Researcher: This site on a SnoaL-like domain-containing protein is mostly beta sheet, mixing aromatic, small and polar side chains. How can a binder cover the greasy parts without burying polar groups unpaired?

The target: MIFVTALSADSLVARLFRIVDDRSWGELATVFGEHAVYERPGYEPLEGIDRIRHFYMHERIIAPGSVHVVEHVTSGLEAAACWGRLQGTALDGKPLDEQFADTYVIKGGRISRRKTFFYRPAI

The starting minibinder: NEESEIELSLDDLDKLGVIIIKLLKYAEEEEKKDPDIEVPIEITLEFVDGKVKVKPITKPVPKR

The predicted pose of the binder on its target:
């Protein structure tokens, strides 16, 4: 019987969303590995912690005050997934209320890959 | 083998992400049609030979 403590995966995902929702960009390296890759719609893969930090600081179009309501996290040994809803406002003032899903690869207690999926009702 | 790093298929994780978002849409649409039901989404990750196996469970059930 092998129980890798899922607390590492579940805690990591919870910390990720706290950092993002609080806009604590200096803490991103506590959840992303140095060479992590973040894939999300609308961008080429964001490679490495410096590129990921730059995206959050300067390129993200989600206004302060927006939150991720995470409905569930499921994890295995070196992978996790979660889903929920992003609620808030875009920088242009339009409301955001979008279902999302994330998948993760976890190595060494940090995210080595995050991929975000959004629902797109027009397509 | 004696010791090996467990490798996850990125293709399997991508498929999981697509499945999740489609199930969320399905559940939302079914619950809009009938306010007396809910559509629970349960996903179990199983690691078999370095692959992730997904077992999604979704069926409408009456609300309590």
């Amino acid at each position: 019987m092998i129980f890798v403590t899922a607390l590492s995966a579940d805690s990591l995902v919870a910390r990720l969303f706290r950092i993002v929702d609080d806009r604590s960009w200096g803490e991103l390296a506590t959840v992303f590995g140095e060479h992590a890759v973040y894939e999300r719609p609308g961008y080429e893969p964001l490679e490495g912690i410096d590129r990921i930090r730059h995206f959050y600081m300067h390129e993200r179009i989600i206004a302060p005050g927006s939150v991720h309501v995470v409905e569930h996290v499921t994890s295995g040994l070196e992978a996790a997934a979660c889903w929920g809803r992003l609620q808030g406002t875009a920088l242009d003032g339009k409301p955001l209320d979008e279902q999302f899903a994330d998948t993760y690869v976890i190595k060494g207690g940090r995210i080595s890959r995050r991929k975000t999926f959004f629902y797109r009702p027009a397509i | 083998n004696e010791e090996s790093e467990i490798e996850l298929s990125l293709d399997d994780l991508d498929k999981l992400g697509v499945i999740i978002i489609k199930l969320l849409k399905y559940a939302e649409e079914e619950e809009k049609k009938d306010p007396d039901i809910e559509v629970p989404i349960e996903i179990t990750l199983e690691f078999v030979d370095g692959k992730v196996k997904v077992k999604p469970i979704t069926k409408p059930v009456p609300k309590r």

Modeller: We can compare each variant with the reference, the best design so far. All structures and outcomes are computed, not measured.

Researcher: In the binder's second strand, F47 rests on target G76 and A79, while P40 has no stable partner. Should I expect P40V with F47M to change binding?

Modeller: Yes, for the better in prediction, making this the reference. M47 lies along target G76, L77 and E78, and V40 stays unengaged. Flexible methionine may suit that loop, though either swap could be responsible.

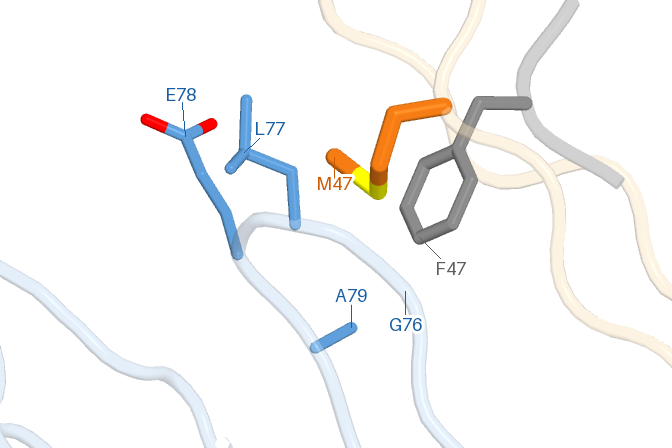
F47M by target G76, L77, E78 and A79, with the old side chain gray, the new orange and the target blue. In every panel, a dashed line is a polar contact in that particular model; a bond that most other predictions lack is treated as absent in the text.

Researcher: Nearby, binder L45 covers target T74, S75, A79 and A80. Does L45H compromise recognition?

Modeller: Yes, predicted recognition suffers. Histidine only grazes T74 and S75, apparently sacrificing packing without compensating hydrogen bonds in this pose.

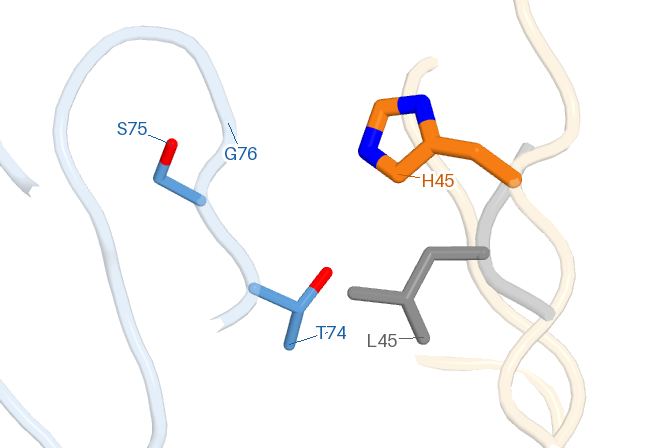
L45H by target T74, S75 and G76, with the old binder overlaid on the new pose.

Researcher: Binder loop residue L10 touches target E78 and V105, and helical I20 meets target W83 and A101. Evaluate L10H with I20Q.

Modeller: Predicted affinity decreases sharply. H10 keeps only V105. Q20 adds hydrogen bonds to the target backbone at C82 and D102, which may not repay burying an amide.

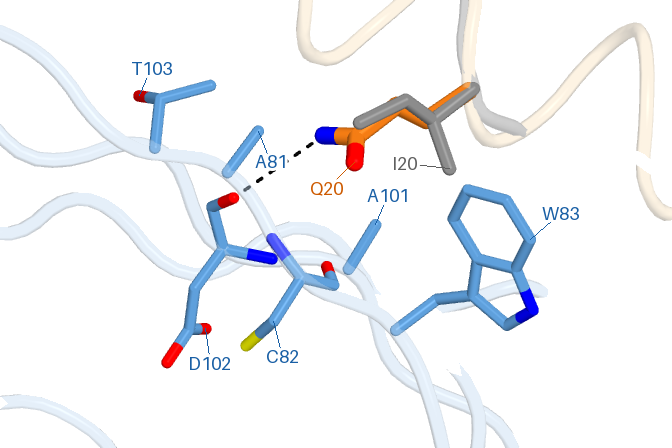
I20Q by target C82, W83, A101 and D102.

Researcher: Binder strand residue I43 touches target W83 and T74, hydrogen-bonding to the latter through its backbone. Judge I43L with L10Y: does binding drop?

Modeller: Yes, predicted binding drops steeply. L43 keeps only W83, and Y10 only V105. Isoleucine's beta branching may support the strand better.

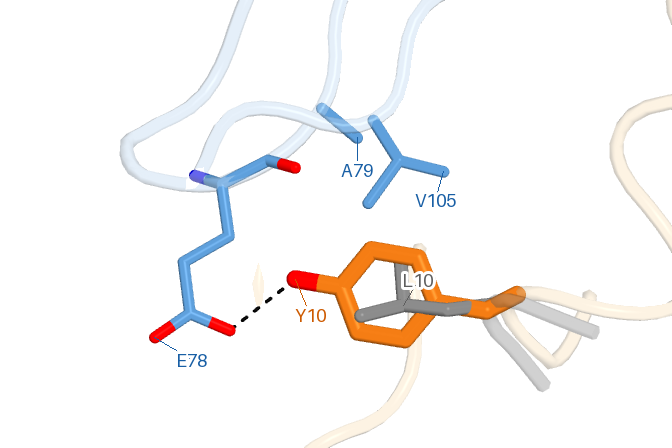
L10Y by target E78, A79 and V105.

Researcher: What is the net effect of L10K, I43L and M47P, which replaces the methionine against the target's loop?

Modeller: A large predicted loss. Binder K10 approaches target R113 and K115, suggesting charge repulsion. P47 disengages, and L43's backbone bonds to target H72 instead of T74.

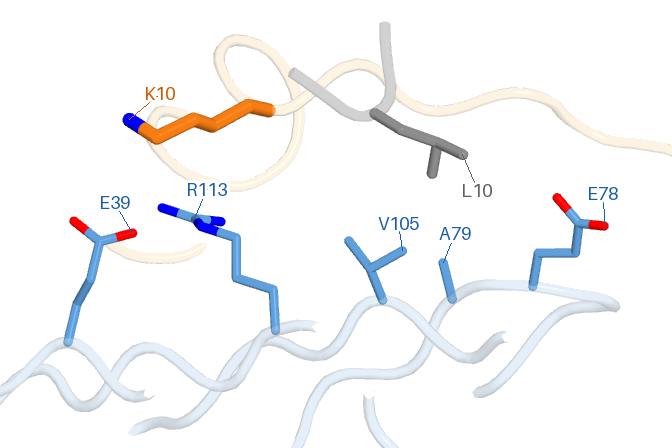
L10K by target E78, V105 and R113.

Researcher: On the binder helix, L16 meets target A81 and T103, and K25 meets target Y119. Should L16F with K25M leave binding intact?

Modeller: No, predicted binding is much worse. Both keep their partners, so their own contacts don't explain it, though binder L10 and D14 lose some packing.

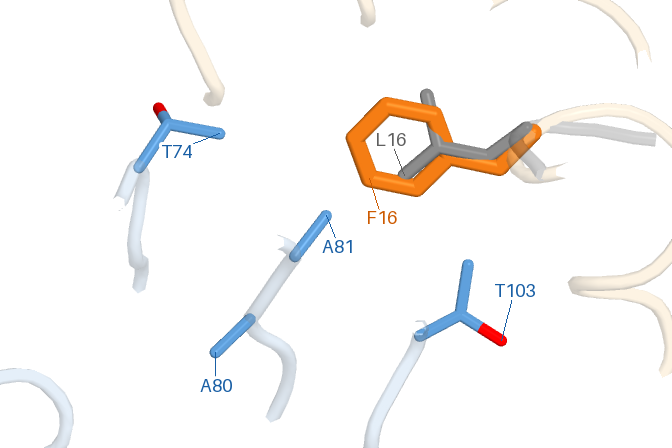
L16F by target A81 and T103.

Researcher: Does L10F alone, beside target E78 and V105, compromise recognition?

Modeller: Yes, modelled recognition is compromised. F10 keeps E78 but trades V105 for target A79. A rigid ring probably fits less well than leucine.

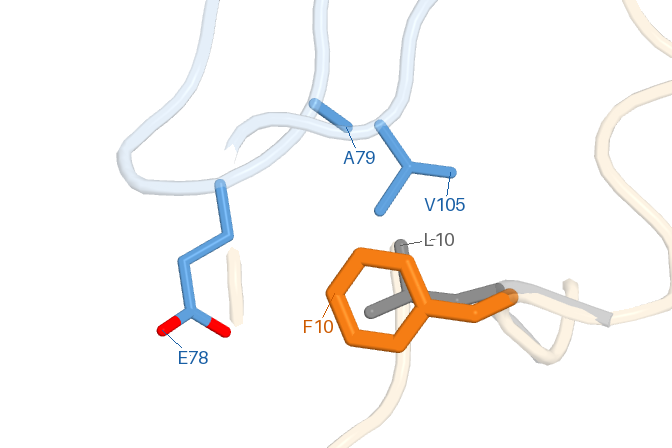
L10F by target E78, A79 and V105.

Researcher: In the binder helix, D14 forms a salt bridge with target K115, L24 touches target W83 and Y119, and E28 hydrogen-bonds to that tyrosine. Evaluate D14A, L24Y and E28Y together.

Modeller: Predicted affinity decreases. Y24 gains hydrogen bonds to target E71 and G84, but losing the salt bridge and the Y119 bond may outweigh them.

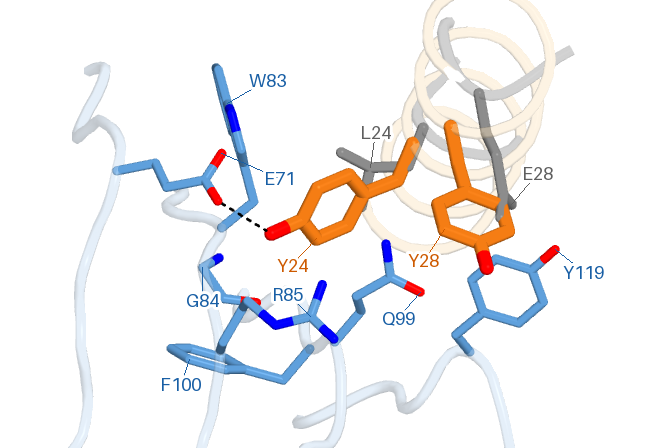
L24Y and E28Y by target E71, W83, G84, Q99 and Y119.

Researcher: Binder I20 and strand residue I41 share target W83, while binder L45 spans target T74 and A79. Does binding drop with I20A, I41S and L45Y?

Modeller: Yes, heavily in prediction, and the binder shifts. A20 loses target A101, S41 merely brushes the surface, and Y45 keeps only T74. Lost hydrophobic coverage is a likely cause.

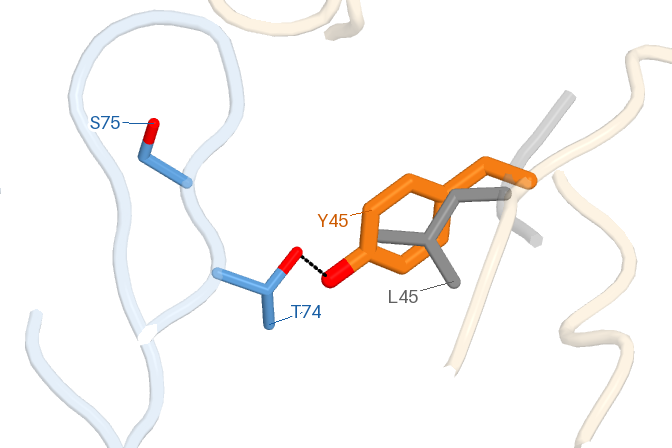
L45Y by target T74 and S75, with the old binder overlaid on the new pose.

Researcher: Binder helix residue G17 skims target A101, T103 and F117. What is the net effect of G17Y plus L24Y, over target W83?

Modeller: A large predicted loss, with no reliable placement to read contacts from. Perhaps tyrosine cannot fit where glycine lets the helix approach the sheet.

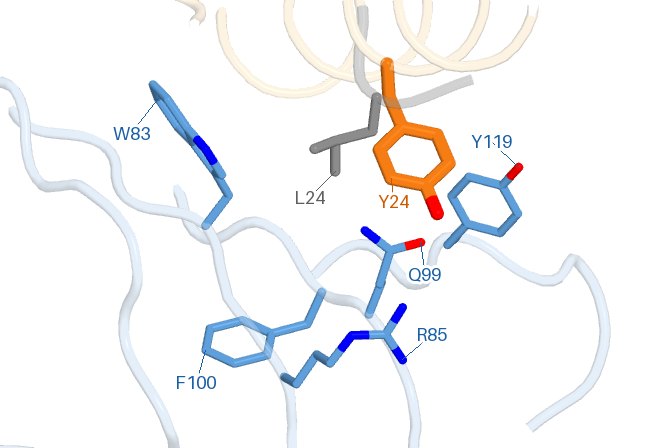
L24Y by target W83, Q99 and Y119, with the variant overlaid on the earlier pose.

Researcher: Should K25V, against target Y119, and I43Q, against target T74 and W83, change binding?

Modeller: Yes, much for the worse in prediction. V25 retains Y119, but the binder moves, and Q43 hydrogen-bonds to T74 while leaving W83. That ring probably prefers a nonpolar neighbour.

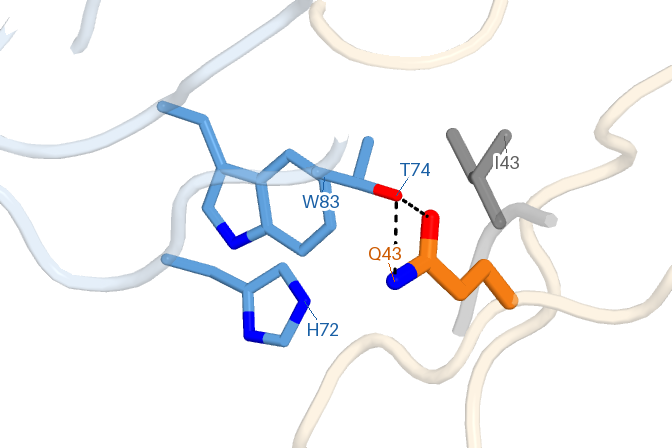
I43Q by target H72, T74 and W83.

Researcher: Binder D14 pairs with target K115 but sits near target E39, another acid. Binder L45 still covers the T74 patch, and third-strand P60 has no stable partner. Do D14W, L45H and P60R compromise recognition?

Modeller: No, predicted recognition improves, and this becomes the reference. H45 hydrogen-bonds to target T74 and the A79 backbone, while binder I43's backbone bond moves to target H72. W14 touches only lightly, and R60 is unengaged. Histidine alone fared worse, so it may need a setting that satisfies its polar groups. Removing repulsion from E39 could also help.

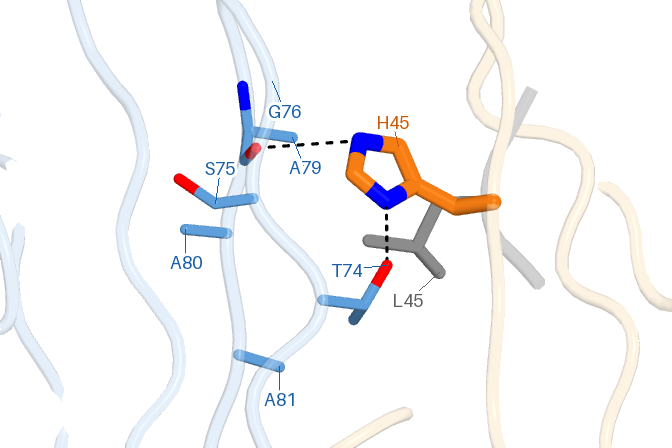
L45H by target T74, S75 and A79.

Researcher: Binder strand residues E42 and I43 both meet target H72, while third-strand I57 lacks a steady partner. Evaluate E42D, I43L and I57L.

Modeller: Predicted affinity decreases greatly. D42 and L43 both lose H72, and L57 remains unengaged. Looser strand pairing is a plausible reason.

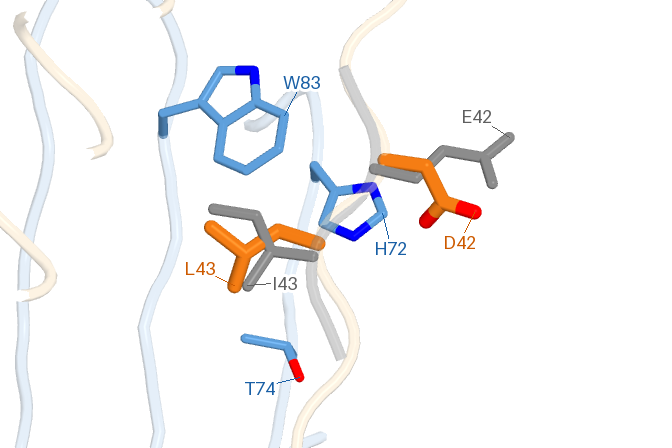
I43L and E42D by target H72, T74 and W83.

Researcher: Binder P56, also in the third strand, makes no lasting target contact. Judge P56I: does binding drop?

Modeller: No, predicted binding climbs, and the reference takes this swap. I56 is also unengaged, so contacts don't explain the gain. Replacing proline restores a backbone NH, possibly steadying the binder's sheet.

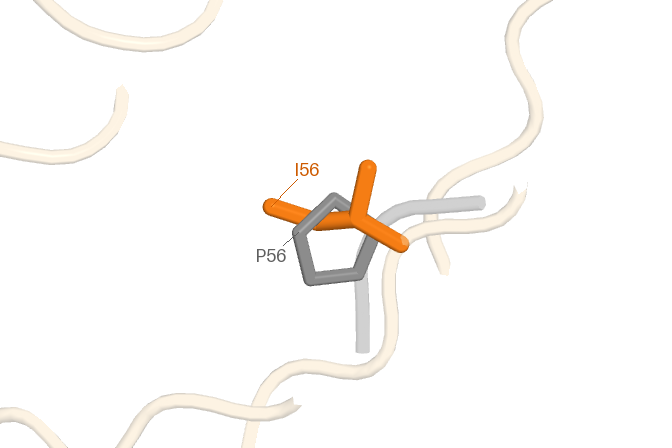
P56I, with no target residue close enough to draw.

Researcher: Binder E28 hydrogen-bonds to target Y119, and H45 to target T74 and A79. What is the net effect of E28Y with H45S?

Modeller: A large loss in predicted binding. Y28 only grazes Y119. S45 keeps the T74 bonds but loses the packing and the A79 bond, suggesting serine is too short.

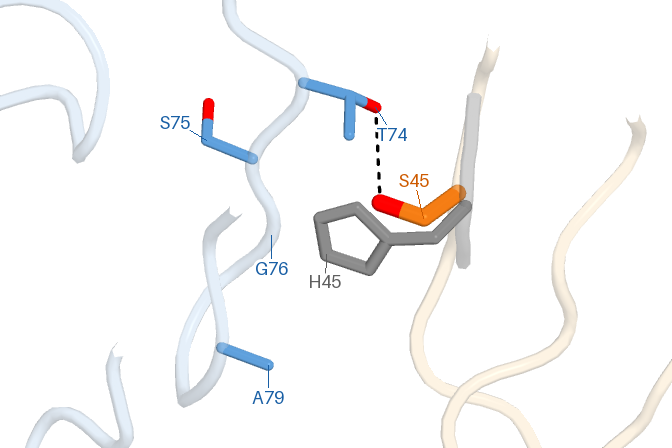
H45S by target T74, S75, G76 and A79.

Researcher: Binder L24 bridges target W83 and Y119. Should L24S leave binding intact?

Modeller: No, predicted binding is far worse. S24 makes a backbone hydrogen bond to target Q99 but leaves both rings, and binder E28 loses its Y119 bond. Nonpolar bulk seems important here.

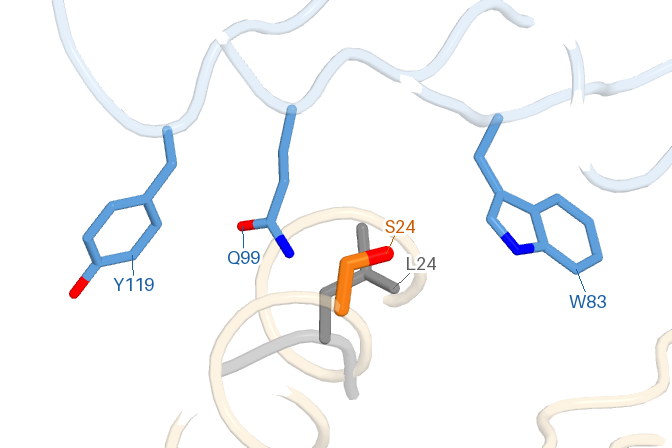
L24S by target W83, Q99 and Y119.

Researcher: Does L24V, at those rings, compromise recognition when combined with H45L, at target T74 and A79?

Modeller: Yes, predicted recognition weakens. V24 touches target W83 and Q99 but misses Y119, while L45 packs without hydrogen bonds. Either shorter reach or lost bonding could account for it.

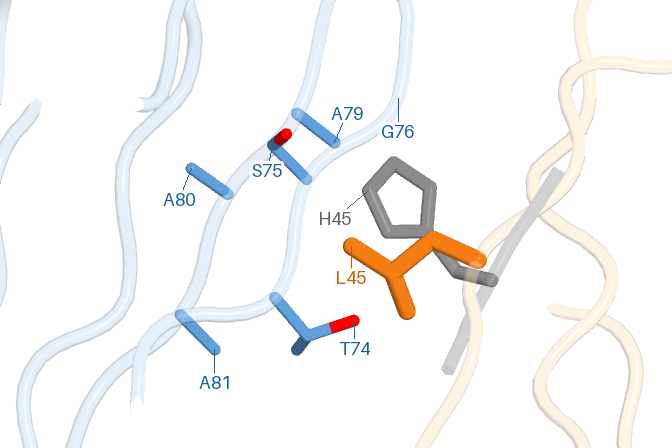
H45L by target T74, S75, A79 and A80.

Researcher: Which design is best overall?

Modeller: The one carrying P40V, F47M, D14W, L45H, P60R and P56I. It is predicted to bind far better than the start, with a confidently modelled interface.

Its sequence: NEESEIELSLDDLWKLGVIIIKLLKYAEEEEKKDPDIEVVIEITHEMVDGKVKVKIITKRVPKR

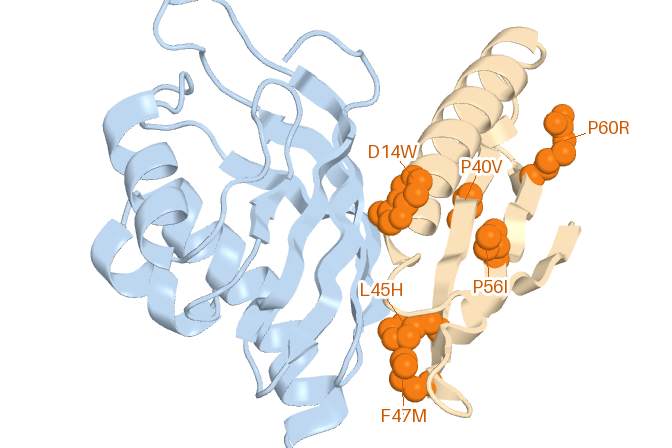
The final complex, with the target pale blue, the binder pale orange and side chains changed from the start as orange spheres.

Researcher: What does this target want from a binder?

Modeller: The predictions favor an aliphatic helix face, with binder L13, V18, I20, I21 and L24 covering target V105, T103, A101, F117, W83 and Y119. Leucine at 24 has the most direct support, and binder E28 adds a hydrogen bond to Y119.

They also favor a strand running along target H72 and T74. Binder I41 and I43 cover target W83, H45 suits its position when it can both pack and hydrogen-bond, and M47 meets target E78.

In the binder, they argue against shrinking L24, placing a ring at 10 or keeping proline at 56. Less certainly, because those swaps came in groups, they disfavor extra bulk at 16 or 17, lysine at 10, proline at 47, and replacing I20 or I43. New hydrogen bonds appear useful chiefly when the surrounding packing survives.